Fitting a nanobody to a NUDIX hydrolase

How does a binder grip a surface where oily side chains, exposed backbone and charges lie side by side? It must cover the nonpolar parts while leaving polar groups with partners or with water. That is the problem posed by this site on a NUDIX family hydrolase from the Microgenomates group. Every structure and binding outcome here comes from computation, and none has been measured.

The target sequence is: MDKYQKVAVHAYIKSDDGKFLVTKRSPINDFLPNFFDIPGGTVEFGEDPKEALKREIFEETGLEVKIERPIYIYSEVQKEERHQIWIIYECEFKGGEIKLNPEEHNEYKWVDSKEAQKLPKIIFLEELLKYFNELQSK

The starting nanobody is: QVQLVESGGGLVQSGDSLRLSCTASGRLDDNYLLGWYRQAPGKRRELVADIYGEDVTNYADSVKGRFTISRDNTKDTVYLQMNSLKPEDTAVYYCNAATSYPYKQYWGKGTQVTVSS

Co-folded model of the target and the binder:
Amino acid sequence: MDKYQKVAVHAYIKSDDGKFLVTKRSPINDFLPNFFDIPGGTVEFGEDPKEALKREIFEETGLEVKIERPIYIYSEVQKEERHQIWIIYECEFKGGEIKLNPEEHNEYKWVDSKEAQKLPKIIFLEELLKYFNELQSK
Amino acid sequence: QVQLVESGGGLVQSGDSLRLSCTASGRLDDNYLLGWYRQAPGKRRELVADIYGEDVTNYADSVKGRFTISRDNTKDTVYLQMNSLKPEDTAVYYCNAATSYPYKQYWGKGTQVTVSS
Repeated sequence: MDKYQKVAVHAYIKSDDGKFLVTKRSPINDFLPNFFDIPGGTVEFGEDPKEALKREIFEETGLEVKIERPIYIYSEVQKEERHQIWIIYECEFKGGEIKLNPEEHNEYKWVDSKEAQKLPKIIFLEELLKYFNELQSK
Repeated sequence: QVQLVESGGGLVQSGDSLRLSCTASGRLDDNYLLGWYRQAPGKRRELVADIYGEDVTNYADSVKGRFTISRDNTKDTVYLQMNSLKPEDTAVYYCNAATSYPYKQYWGKGTQVTVSS
């Protein structure tokens, strides 16, 4: 009876130099403190996923982006009760200065895929990068 | 189920050194982010240092140059060498081990470090 789904949306925000934005989860976060993530968050009940993503990106980073398209979906069941679904959108950086909420994220980096591979990162980001590498090796 | 046990805390004077150890009851492979956190009374928990894989390290600004994190995978142990200790370093120090795949996270019960002036 206690089984449910949660949906989160996240942004793979590209810059014109071939890098993308990662943010570091706050050390006070109960879930995976100090792991690298990409901007995003929970889709609230009744909320459109793109509107949720635009809201989360602005709240977390202050950035203006163009949301392009969904590019990856990952899911897992946590604690035998929560089915977590992550939808990752490709986004293009359009402007603004990054201003993080340190309660949620306390560091950011613009990284290429090689730099990102060395970071401790959230599983859906790890899988996304692996997917990109598989596409490039063909 | 992994348990983390910290040791090496104690009462020391300003300028002294201490070495904290955190030993896991199970294997800690390279996919774990291993870290030391601290919490002083009335303060929020803060990161002190962490290590990912063999040698990717990160330190809080307040401890850079004084503290060194390291690991010994043959003993499933992570260390925090704390040099030039200051009264401001007084806190309970906690070991953390986490991996995103599969999701697992463990905290130790903590070890007290007290630095008198």

Numbering runs straight along each chain, without an antibody scheme. The target offers a largely hydrophobic stretch from F31 to F35 and another from L119 to I123, flanked by charged residues. Each round makes swaps in the nanobody's parent sequence, meaning the best design so far.

Would L33Y+Y103L likely compromise the binder's hold on the target? Result: yes, the predicted hold is far weaker. In the parent, L33 of CDR1 rests against target N34, F35 and P120, while Y103 of CDR3 covers target F31 and L32. The variant has no reliable pose, so crowding at 33 and lost coverage at 103 are only possibilities.

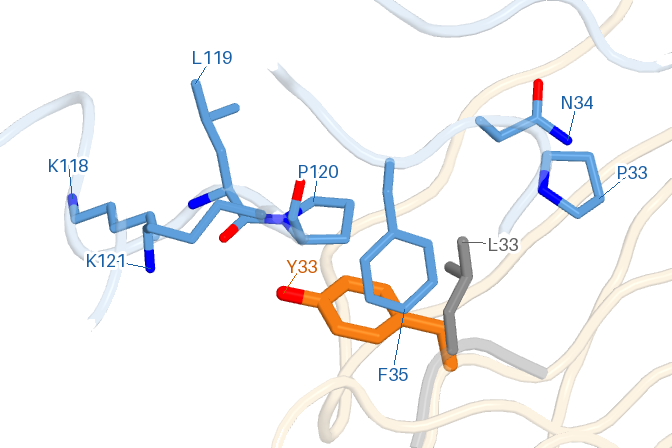
L33Y near target N34, F35 and P120, with the old side chain gray, the new one orange and target residues blue. In every panel, a dashed line is a polar contact in that particular model; the text counts only contacts that most of the models share.

Weaker or stronger: the binder with L33F+Y52F? Result: much weaker, by prediction. The parent's Y52, in CDR2, lies against target K118, L119 and P120. Phenylalanine removes just a hydroxyl there, but replaces a branched chain with a rigid ring at 33. No convincing placement emerges to show which matters.

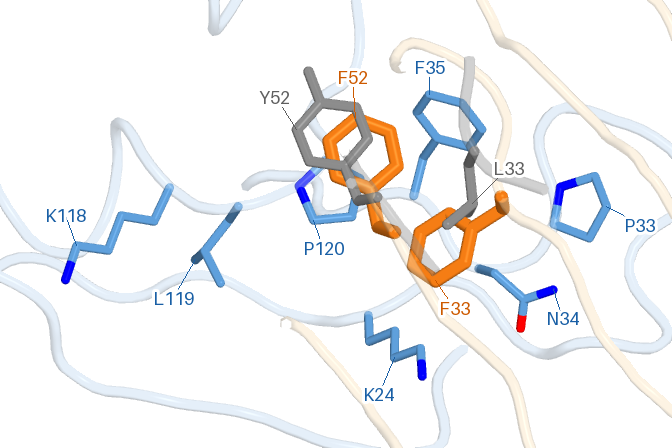
L33F+Y52F with target N34, F35, K118, L119 and P120.

Is N58Y+S100I a gain or a loss for binding? Result: a predicted loss. The binder's S100, in CDR3, touches target F35, I122 and I123 and hydrogen bonds to the I123 backbone. Isoleucine keeps only F35, suggesting a poor fit for greasy bulk. CDR2 position 58 grazes target K24 either way, and framework Y37 and R44 lose packing.

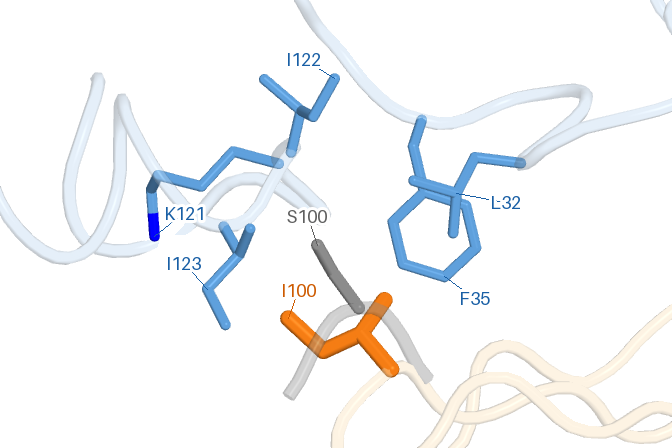
S100I beside target F35, I122 and I123.

Would Y52V+Y101E likely loosen the grip? Result: yes, severely in the model, with no trustworthy pose. Valine may be too short to replace the ring at 52. In CDR3, glutamate puts a negative charge where Y101 leans on target I123, near acidic E126. Either could hurt.

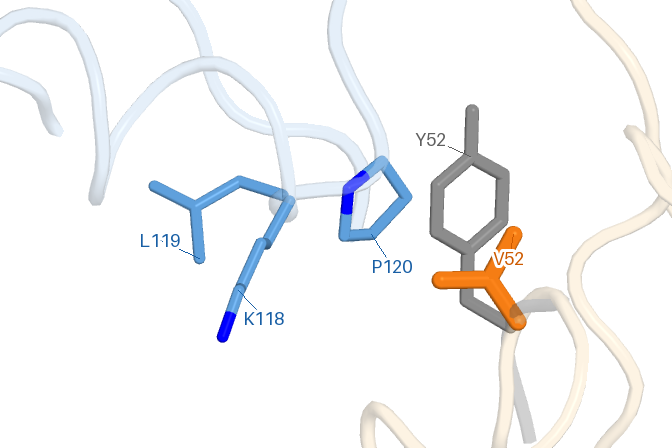
Y52V facing target K118, L119 and P120.

Weaker or stronger with Y52P+Y103V? Result: predicted to be far weaker. The rings covering target P120 and F31 both go, and proline also constrains the CDR2 backbone. Without a dependable structure, their shares of the damage remain unknown.

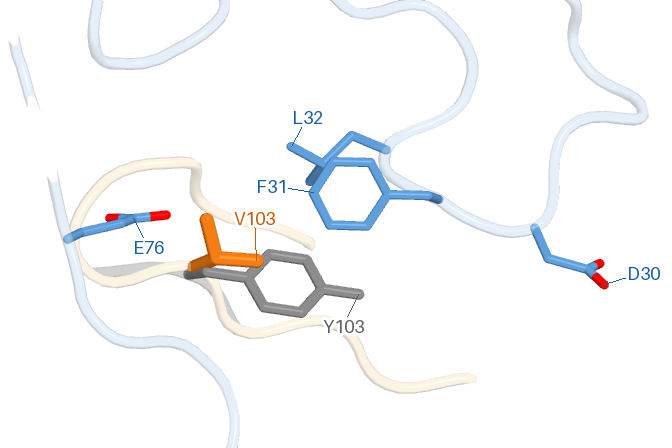
Y103V near target F31 and L32.

Would you call Y52F+T99S a gain or a loss? Result: seemingly a wash in predicted binding, and the parent stays. The binder's F52 keeps target L119 and P120, though not K118, and CDR3 position 99 only brushes target L32 and F35 before and after. The hydroxyl at 52 looks dispensable, which casts suspicion on the earlier L33F.

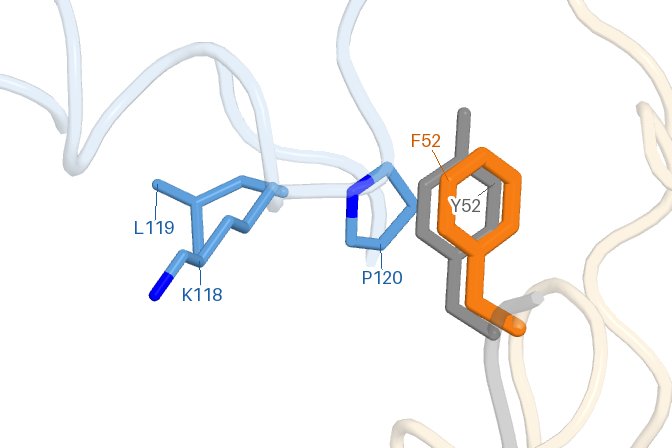
Y52F alongside target K118, L119 and P120.

Would Y52L+Y103V likely compromise the hold? Result: yes, the modelled hold weakens. The binder's L52 retains only target P120, and V103 only target L32. New hydrogen bonds to the target backbone, from binder S100 and Q105, apparently cannot repay the lost coverage. Still, with the same V103, leucine at 52 fares better than proline.

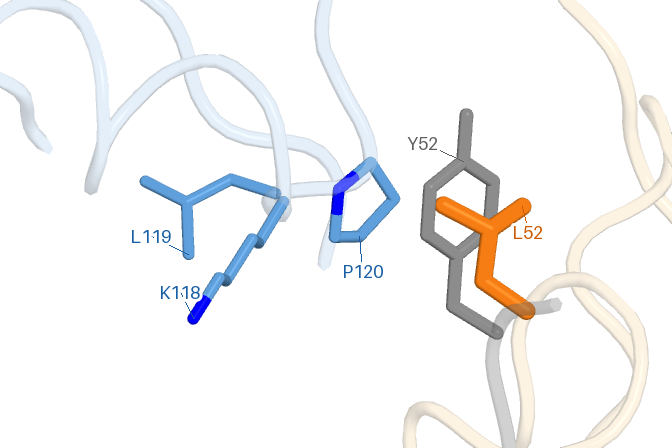
Y52L next to target K118, L119 and P120.

Does V56T+Y103S make the binder weaker or stronger? Result: weaker, as computed. CDR2 position 56 scarcely reaches target K118 in either form. The binder's S103 keeps target F31 and hydrogen bonds to E76 but gives up L32, while binder S100 trades its backbone partner I123 for K121. A polar link seems a poor substitute for a broad ring.

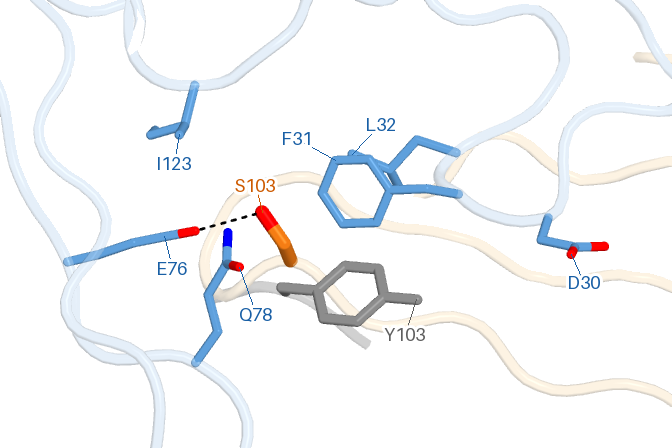
Y103S among target F31, L32 and E76.

Gain or loss: Y101R+K104A? Result: a predicted gain, and this becomes the parent sequence. Like tyrosine, the binder's R101 packs against target I123, but it also lies along E126 and forms a salt bridge with it, despite positive K130 nearby. CDR3 position 104 has no lasting contact before or after. Arginine's nonpolar stem and charged tip offer the likelier explanation, though the swaps are not separated.

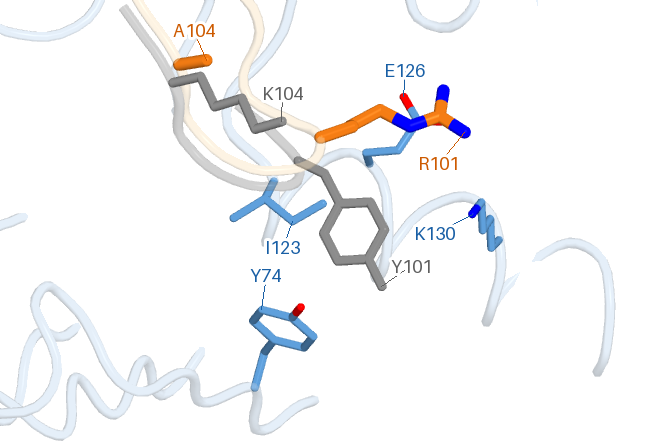
Y101R+K104A with target I123, E126 and K130.

Would L33M+Y52I likely weaken the hold? Result: yes, drastically, the model suggests, and no firm pose is found. Both replacements are hydrophobic, like the residues that share target P120 in the parent, so shape may matter as much as oiliness here.

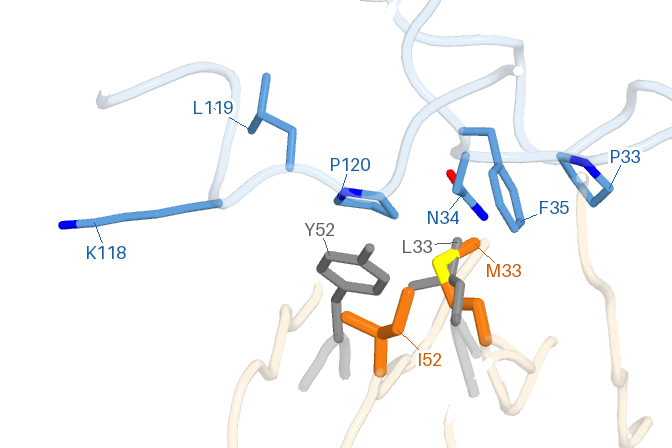
L33M+Y52I around target N34, F35, L119 and P120.

Weaker or stronger: the binder with T99N+Q105D? Result: expected to be weaker. In CDR3, Q105 hydrogen bonds to the backbone of target D30; aspartate loses that bond and barely reaches the residue. Position 99 stays marginal. The binder's R101 gains a salt bridge to target E127 but stops packing on E126, and binder Y37 leaves target P33. These losses may outweigh the new links.

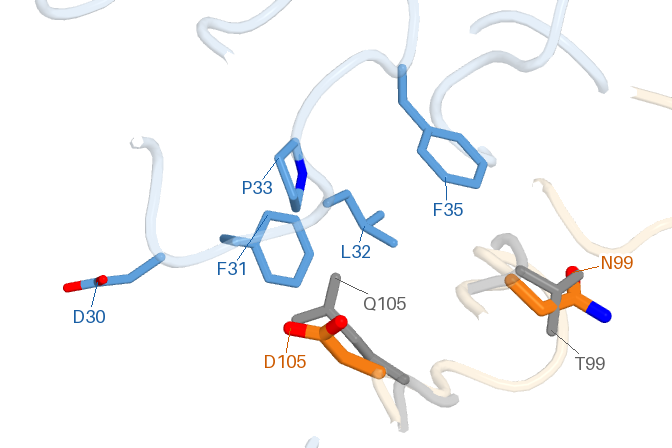
T99N+Q105D near target D30, L32 and F35.

In your view, is Y52S+S100G a gain or a loss? Result: a large predicted loss. The swaps strip away the ring over target L119 and P120 and the serine side chain beside target I123. Too little may remain on that stretch, although no credible pose is available to check.

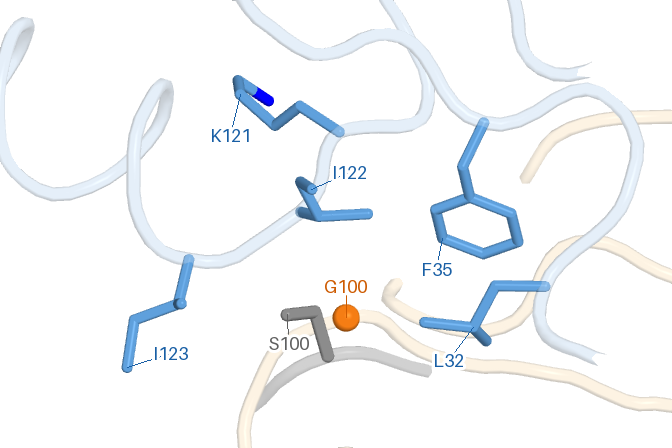
S100G opposite target F35, I122 and I123.

Would L33P+Y52L likely compromise the grip? Result: yes, the computed grip is far poorer, with no settled placement. Leucine at 52 allowed a pose earlier, so proline may add harm by distorting CDR1 or uncovering target F35. The parent and partner swap differ, however, so this is tentative.

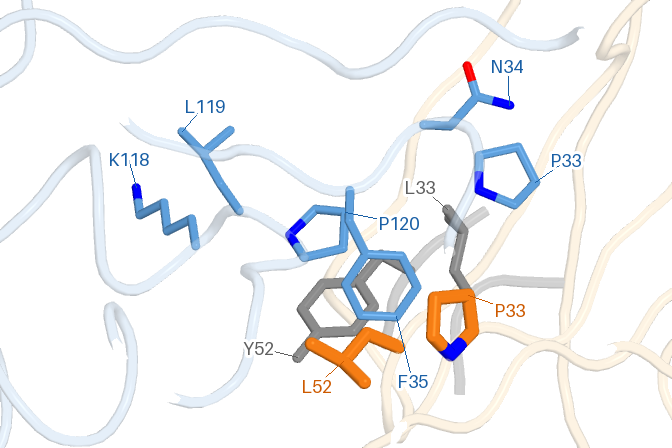
L33P+Y52L by target N34, F35, L119 and P120.

Is the L33F+Y103V binder weaker or stronger? Result: far weaker in the prediction, and it cannot be placed with confidence. Valine at 103 has kept a pose in other company, whereas phenylalanine at 33 never has. The space by target N34, F35 and P120 may suit leucine's particular shape.

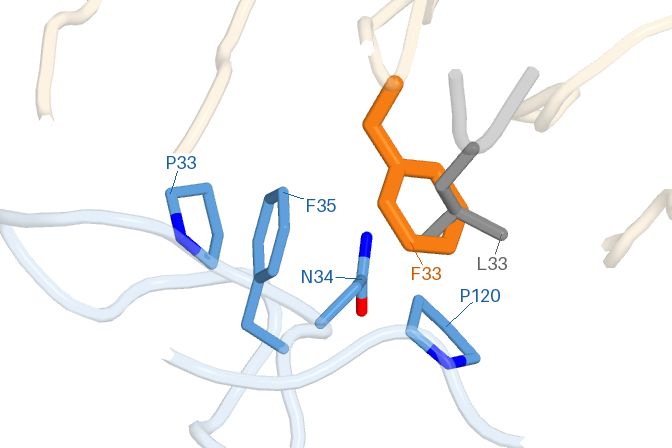
L33F against target N34, F35 and P120.

Would you judge Y52T+Y103Q a gain or a loss? Result: a heavy loss in modelled binding. The binder's Q103 still packs on target F31 and L32, but T52 makes no persistent contact. Binder L33 also loses target N34, and binder R101 its packing on E126, despite new backbone bonds elsewhere. The vacated patch at position 52 is the more obvious suspect.

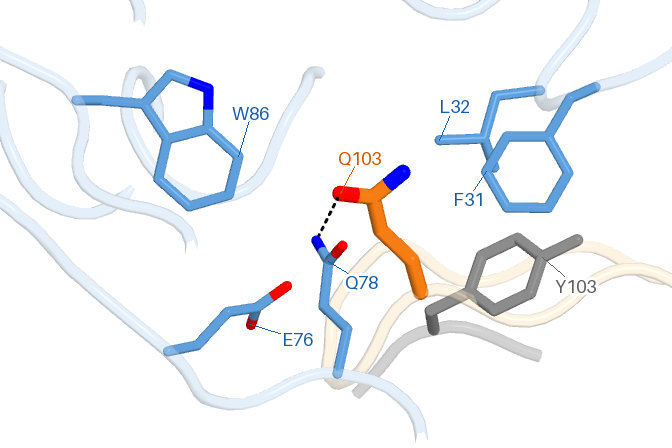
Y103Q near target F31, L32 and E76.

Would A98G+Q105D likely compromise the hold? Result: unlikely; the predicted hold tightens, and this becomes the parent sequence. In CDR3, G98 only skims the target F35 that alanine packed against, and D105 no longer holds target D30. The pose shifts, however. Binder N31, D50 and N58 gain hydrogen bonds to target E126, N34 and K24 respectively, while binder Y37 releases target P27 and N34, and binder R44 releases I28. Glycine may let the loop reseat. Since Q105D also appears in a losing pair, its effect cannot be judged alone.

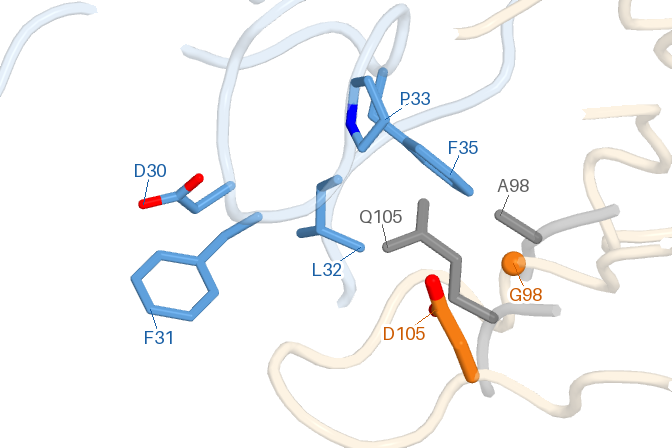
A98G+Q105D with target D30, L32 and F35.

Weaker or stronger with Y52F+V56I? Result: neither, by prediction, so the parent stands. The binder's F52 covers target K118, L119 and P120 as tyrosine does, and position 56 remains at the fringe of K118. Binder N31 loses its bond to target E126 and binder L33 its contact with P120, at little apparent cost.

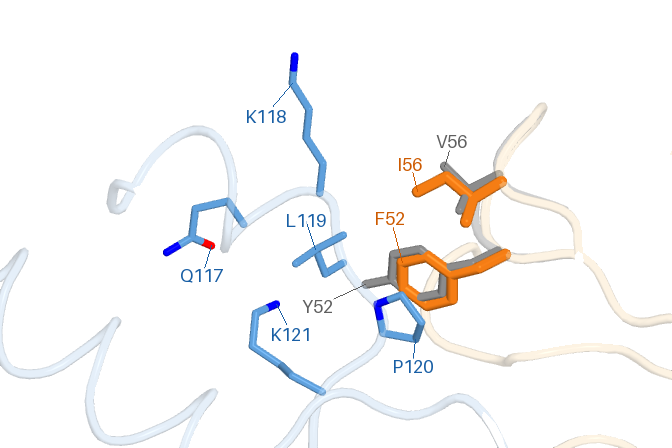
Y52F+V56I beside target K118, L119 and P120.

The best design overall carries A98G+Y101R+K104A+Q105D and is predicted to bind far better than the start, with a confidently modelled interface.

Its sequence is: QVQLVESGGGLVQSGDSLRLSCTASGRLDDNYLLGWYRQAPGKRRELVADIYGEDVTNYADSVKGRFTISRDNTKDTVYLQMNSLKPEDTAVYYCNAGTSRPYADYWGKGTQVTVSS

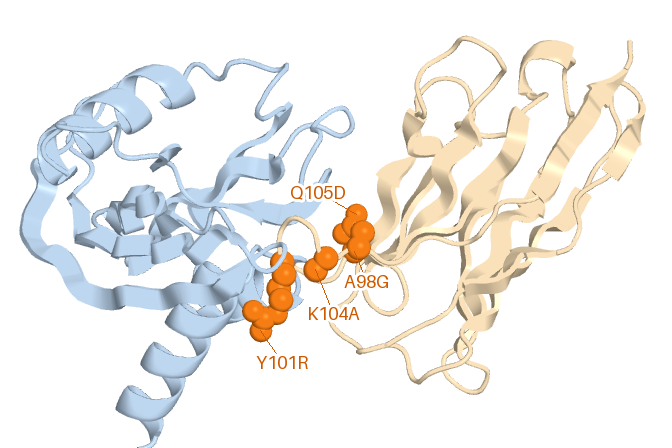
The final complex, with the target pale blue, the binder pale orange and side chains that differ from the start as orange spheres.

So what does this target want? The predictions favor leucine at binder position 33, against target N34, F35 and P120, and an aromatic ring at 52, tyrosine or phenylalanine, across K118 to P120. They favor a small serine at 100, whose backbone in the final pose hydrogen bonds to that of target I123. Arginine suits 101, though its partners depend on the pose: it ends up packing on target I123, hydrogen bonding to Y74 and forming a salt bridge with E76. Binder P102 covers target L32 and W86, and tyrosine remains preferred at 103, now against target F31, Q78 and K79.

Around this core, binder N31, D50 and N58 supply hydrogen bonds, framework R44 pairs with target D30, and framework L47 rests on target P27. Glycine at 98 with aspartate at 105 is favored as a pair, as is arginine at 101 with alanine at 104. Because every swap comes with a partner, the cautions are inferences too: avoid replacing the binder's L33, giving up the rings at 52 or 103, putting bulk or glycine at 100, or placing an acid at 101.